Nanobody variants against a VOC domain-containing protein

The target was a VOC domain-containing protein from Burkholderiales.

Target sequence: MPVTALHHFTIRCTPDELPPLLDFYTRVMRLTAGARPEIPAPGAWLYADGQPIVHLYAHLSTPDEPVNLATGHLDHISFRSRGIVEMREHLRAMDVPFAEAPIPGWAIQQLFLHDPRGLKIEMTFWMDQEEQGGAA

Starting nanobody (VHH), numbered sequentially and not by an antibody scheme: EVQLVESGGGLVQPGGSLRLSCAASGFTSYLYTFSWVRQAPGKGLEWIGRILYIGSTEYNPSLKSLVTISRDNSKNTLYLQMNSLRAEDTATYYCARGRLFLKAFDYWGQGTTVTVSS

A model of the two together, with the target as the first chain:
Amino acid sequence: MPVTALHHFTIRCTPDELPPLLDFYTRVMRLTAGARPEIPAPGAWLYADGQPIVHLYAHLSTPDEPVNLATGHLDHISFRSRGIVEMREHLRAMDVPFAEAPIPGWAIQQLFLHDPRGLKIEMTFWMDQEEQGGAA
Amino acid sequence: EVQLVESGGGLVQPGGSLRLSCAASGFTSYLYTFSWVRQAPGKGLEWIGRILYIGSTEYNPSLKSLVTISRDNSKNTLYLQMNSLRAEDTATYYCARGRLFLKAFDYWGQGTTVTVSS
């Protein structure tokens, strides 16, 4: 099989946008900043389970560059997640707005939120891996 | 350097409307949450409302029908629209930048004064 997995995605930003994006992916999403190759622009590689699944790449100029607010036809990215009760409380404590949307009949609950650049993020929970009766 | 500059204050008659502006500089304003806060003479601070980094708004329930917060990202400017003004709305009005992912403020403007008087 030529494709075996999604490896990562990259978010382009300006240097001024890097600290809030880094704060979001580390403090809110609880990814870990880790090893990054020498790249001639500021940035970060953000890890879950030992894999650098999100790359921040702060190569855009601030004064004359267009603000990158559009993702084209890409609607959202999803992260496989566990611990939905704790995550709800964490998002509220971090003052991060989110929406919930179950997939009925599939035992899946979703949380939707946005990063500071407006990227729509899904956190996907398989409810058979959560406590029974914890549909809230 | 991070700066917030409020403007648009002045004298207004009871029942009138006024739009305040908060010009942001030294940072990318659409990445942040902002609050409007006011202080009437001799009184403490009163939170009016906020606009979150995602663009949604939240308001002090006692003021919700009278105010609207918005922003124009192309101008790095926040707005407070106030309607049906009363003498009790006389105050200095401040905008404040929220620290990301904390319920705290890290930068404040100098304020703009609104006087509601006949």

All structures and binding outcomes here are predictions, and none has been checked by experiment.

The first design carried Arg50Tyr in CDR2. Due to this substitution, the predicted interaction was severely undermined. Arg50 had formed a salt bridge with the target's loop residue Asp95, and the variant could not be placed reliably on the target. Tyrosine has no positive charge to pair with the carboxylate, which may account for the loss. The starting design remained the running best.

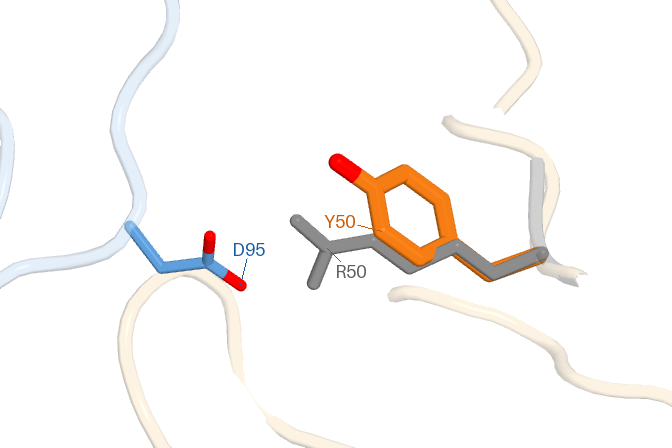
Arg50Tyr laid onto the earlier pose beside target Asp95, with the old side chain in gray, the new one in orange and the target in blue. Dashes in these pictures mark polar contacts in a single prediction; the text counts only contacts that most of the models share.

The Leu31Gln variant, changed in CDR1, was expected to bind more strongly than the running best. Leu31 had rested against target Glu17, Pro20 and Pro116. Glutamine kept these contacts and added a hydrogen bond to the Glu17 backbone, while the binder's Tyr32 gained contact with Pro20. An amide probably suited this partly polar site because it could both fill space and donate a hydrogen bond. Gln31 was carried forward.

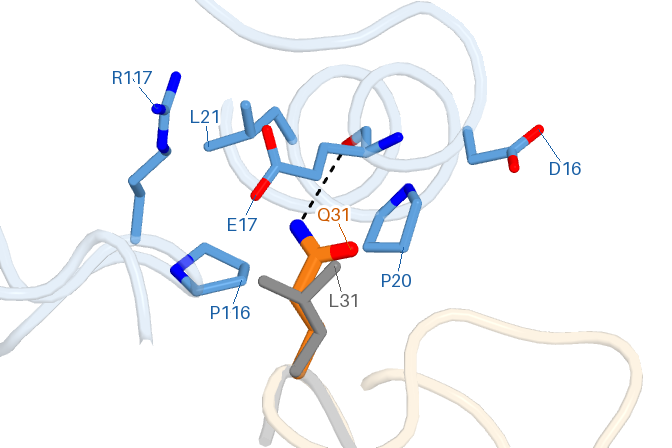
Leu31Gln among target Glu17, Pro20 and Pro116.

Modelling of Arg50Leu against the target placed it far below the running best. No dependable binding arrangement emerged. Like tyrosine, leucine could not replace the salt bridge to target Asp95. The similar results for an aromatic and an aliphatic side chain pointed to the missing charge as the likely cause.

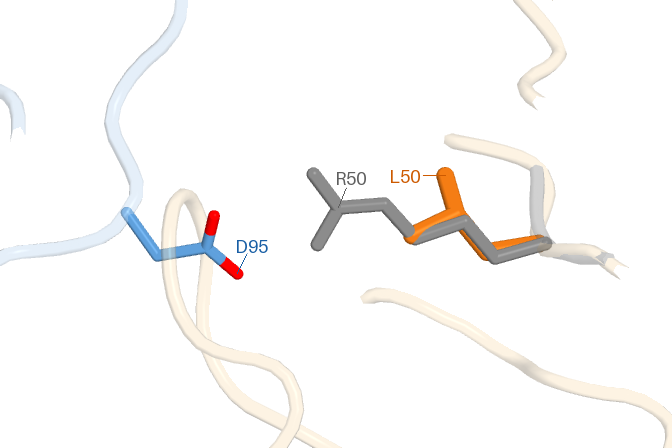
Arg50Leu overlaid on the earlier pose, next to target Asp95.

With Tyr53Asp in CDR2, the modelled interaction was greatly weakened. Tyr53 had hydrogen-bonded to the backbone of target His114 and lain against Asp115 and Pro116. The variant's position on the target was uncertain. Aspartate presumably gave up the ring's broad contact surface and would also have brought a negative charge near Asp115.

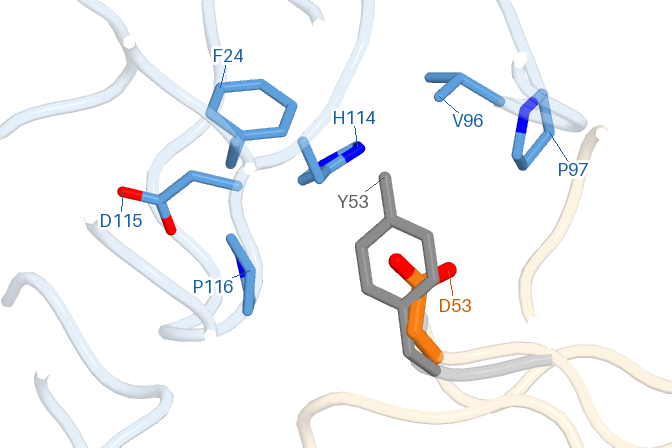
Tyr53Asp superimposed on the earlier pose near target His114, Asp115 and Pro116.

The CDR3 variant Leu100Val was predicted to bind more weakly than the running best. Both residues made a hydrogen bond from their backbone to target Arg27, but leucine touched Pro20 on the target helix, whereas valine touched Asp23 instead. The shorter side chain apparently could not reach the proline ring, a better partner for a nonpolar group than aspartate.

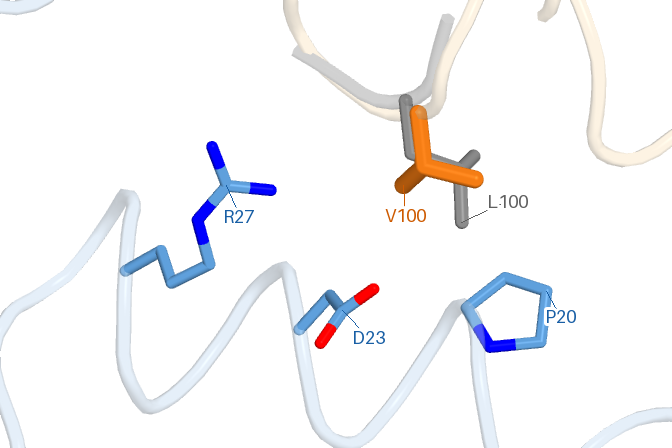
Leu100Val alongside target Pro20, Asp23 and Arg27.

Computed against the target, Tyr30Arg in CDR1 ranked below the running best. Tyr30 had leaned on target Glu17 and hydrogen-bonded to it. Arginine formed a salt bridge with Glu17, and the binder's Tyr53 gained contact with target Pro97, but the new positive charge sat close to target Arg117. That repulsion, along with the lost ring contact, may have outweighed the salt bridge.

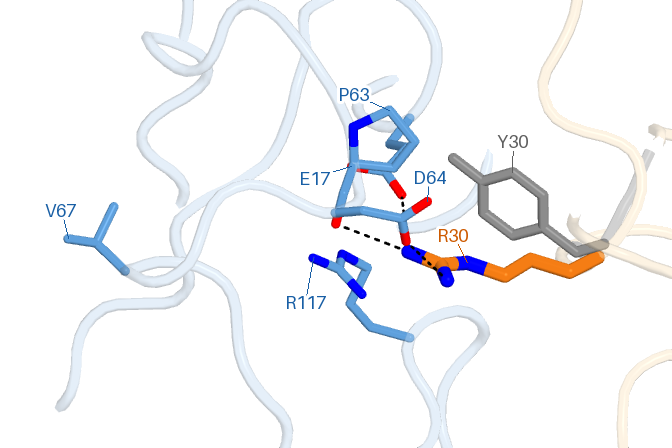
Tyr30Arg with target Glu17, Val67 and Arg117.

Owing to Thr28Arg, also in CDR1, the predicted interaction was reinforced. Thr28 had touched target Asp16 and Glu17. Arginine lay against Asp16 and the loop residue Pro63 and formed a salt bridge with Asp16. Its length and charge seemed to fit this acidic part of the helix, and no like-charge neighbour appeared as it had at position 30. Arg28 joined Gln31 in the running best.

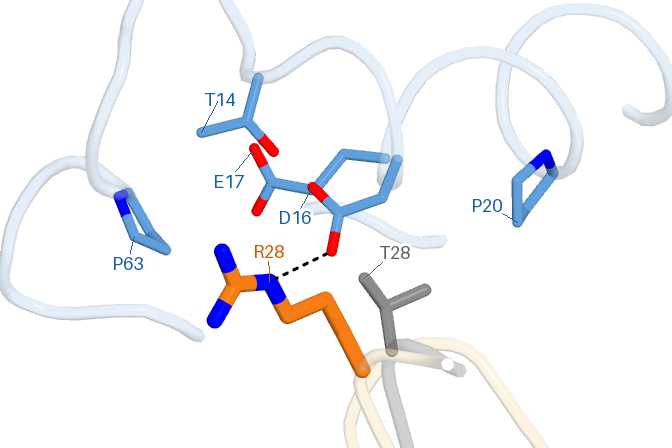
Thr28Arg near target Asp16, Glu17 and Pro63.

The Leu100Asp variant was expected to show much weaker binding than the running best. Leu100 by then contacted both Pro20 and Asp23 of the target, with its backbone still bonded to Arg27. Aspartate yielded no trustworthy complex. Like valine it offered less nonpolar surface, and a carboxylate next to Asp23 could explain why the penalty was larger.

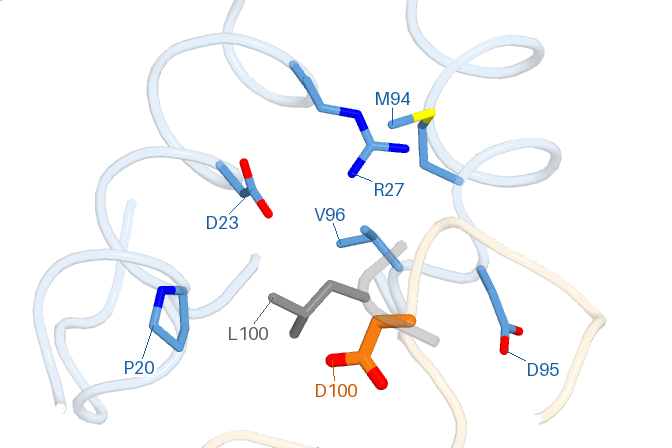
Leu100Asp laid onto the earlier pose by target Pro20, Asp23 and Arg27.

The prediction for Ile54Gly in CDR2 put it far below the running best. Ile54 had nestled against target Pro97 and His114, and the glycine variant had no well-defined placement. Removing the side chain would have erased those contacts and might also have loosened the loop carrying the binder's Tyr53.

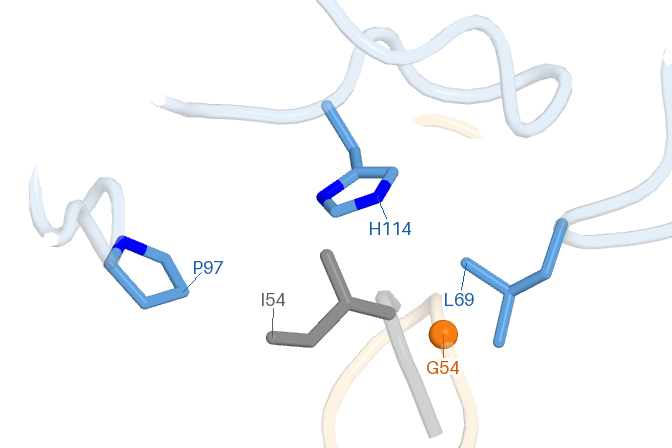
Ile54Gly overlaid on the earlier pose, with target Leu69, Pro97 and His114.

As a result of Gln31Leu, a return to the starting residue, the computed interaction was weakened. Leucine still touched target Glu17, Pro20 and Pro116 but lacked the hydrogen bond to the Glu17 backbone. The binder's Tyr32 also lost contact with target Pro20, as did its Leu100 with target Asp23. This agreed with the earlier comparison and suggested that glutamine helped seat other binder residues on the helix.

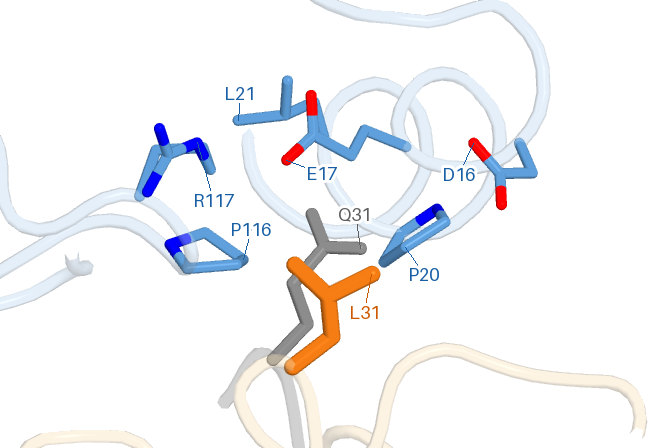
Gln31Leu among target Glu17, Pro20 and Pro116.

The Ile54Leu variant was predicted to bind far more weakly than the running best. Isoleucine had contacted target Pro97 and His114, whereas leucine gave no reliable complex to inspect. The two have the same size and similar hydrophobicity, so the position of the branch may have mattered, but the contacts did not explain so large a drop.

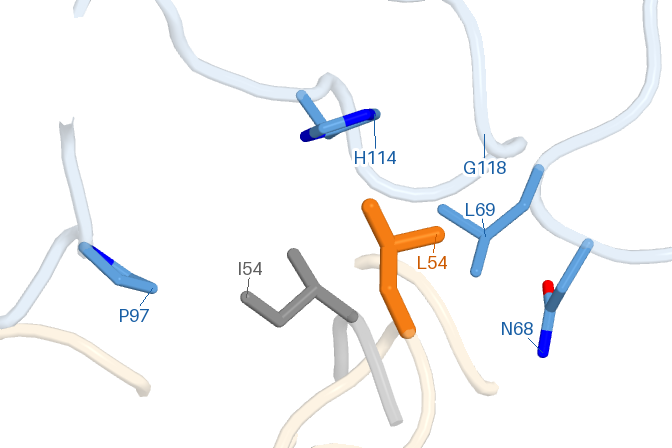
Ile54Leu superimposed on the earlier pose near target Leu69, Pro97 and His114.

Modelling placed Arg28Gly far below the running best. Glycine had no side chain to reproduce the salt bridge with target Asp16 or the contact with Pro63, and how the variant would sit remained unresolved. Since threonine had supported a complex without that salt bridge, lost packing or added flexibility in CDR1 probably contributed too.

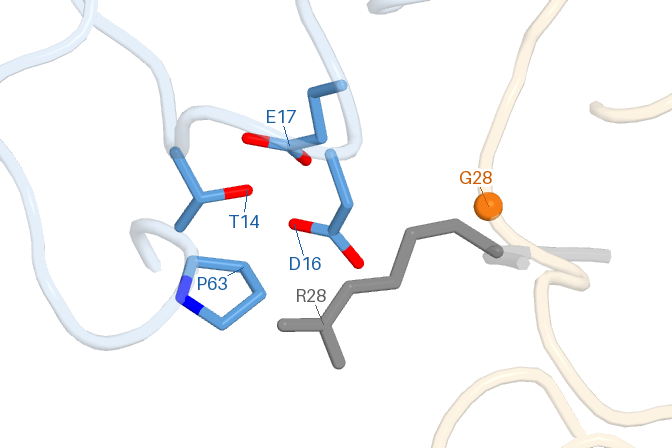
Arg28Gly laid onto the earlier pose beside target Asp16 and Pro63.

Due to Lys103Tyr in CDR3, the predicted interaction was undermined. Both side chains touched target Asp95, so the contacts alone did not account for the difference. Lysine may have offered a general attraction to that acidic residue even without a direct salt bridge.

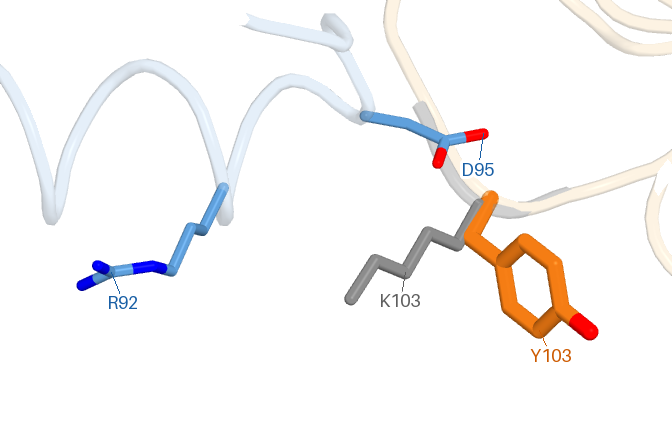
Lys103Tyr with target Arg92 and Asp95.

The Leu102Ser variant, also in CDR3, was expected to show stronger binding than the running best. Leu102 had only grazed target Arg27, Met94 and Asp95. With serine, the backbone at this position hydrogen-bonded to the backbone of Met94, and the binder's Lys103 gained a salt bridge with Asp95. Neither bond used the serine hydroxyl, so the smaller residue probably helped by letting the loop settle against the target. Ser102 was carried forward.

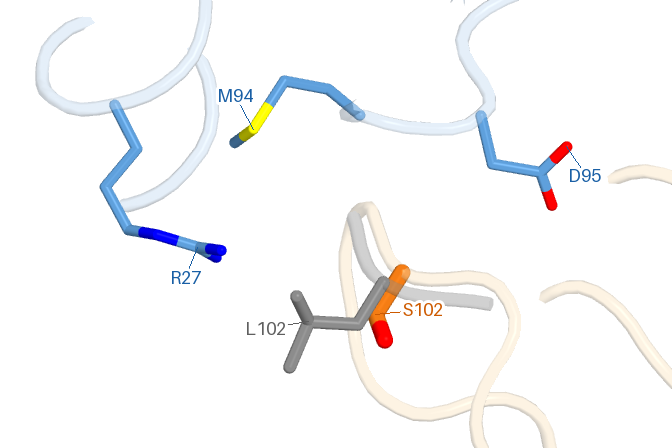
Leu102Ser beside target Arg27, Met94 and Asp95.

Evaluation of Tyr30His against the target put its predicted binding far below the running best. Histidine retained both the hydrogen bond to target Glu17 and the packing against Glu17 and Val67 seen with tyrosine. The contacts therefore left this large difference unexplained, and Tyr30 was kept.

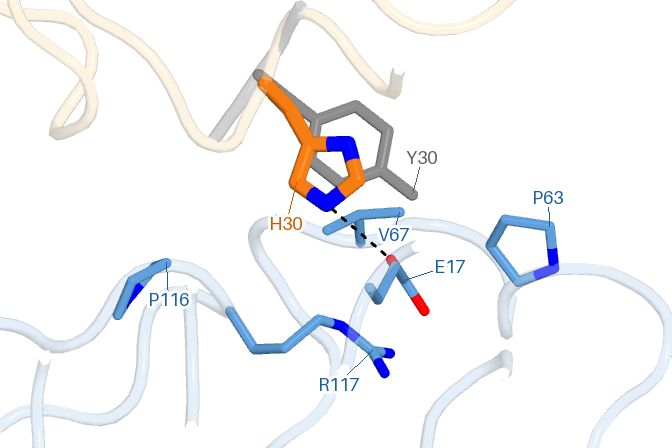
Tyr30His near target Glu17, Val67 and Arg117.

The best design overall was Thr28Arg + Leu31Gln + Leu102Ser. It ranked far above the start, and its interface was predicted with confidence.

Final sequence: EVQLVESGGGLVQPGGSLRLSCAASGFRSYQYTFSWVRQAPGKGLEWIGRILYIGSTEYNPSLKSLVTISRDNSKNTLYLQMNSLRAEDTATYYCARGRLFSKAFDYWGQGTTVTVSS

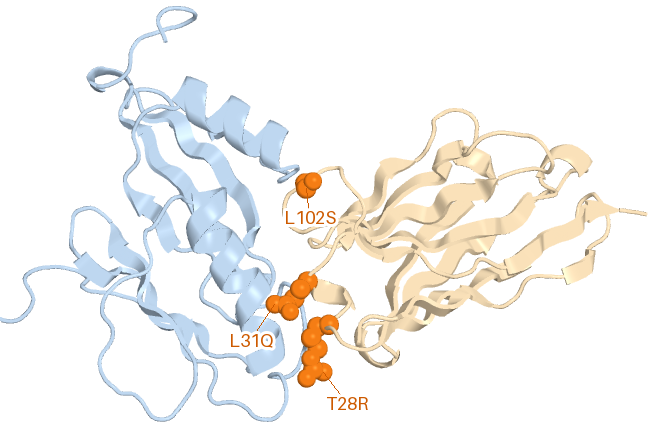
The final complex, with the target in pale blue, the binder in pale orange and the side chains of Arg28, Gln31 and Ser102 as orange spheres.

The predictions favored a binder that paired positive charges with two acidic sites on the target: Arg28 with Asp16, and Arg50 and Lys103 with Asp95. They also favored hydrogen bonds to the target's backbone, from Gln31 to Glu17, from Tyr53 to His114, and from the main chain of a small residue, Ser102, to Met94. Nonpolar and aromatic side chains supplied much of the packing. The binder's Leu100 and Tyr32 covered target Pro20, its Tyr30 met Glu17 and Val67, and its Leu52, Tyr53 and Ile54 gathered around Pro97. Binder Phe101 lay in a largely hydrophobic patch including target Phe24, Val28, Met94 and Val96, although it, Tyr32 and Leu52 were never varied.

The predictions argued against neutral replacements at binder positions 50 and 103, aspartate at 53 or 100, glycine at 28 or 54, and arginine at 30, close to target Arg117. Even the modest substitutions Ile54Leu, Leu100Val and Tyr30His ranked lower, so this target appeared to prefer particular side-chain shapes at those positions as well as matching chemistry.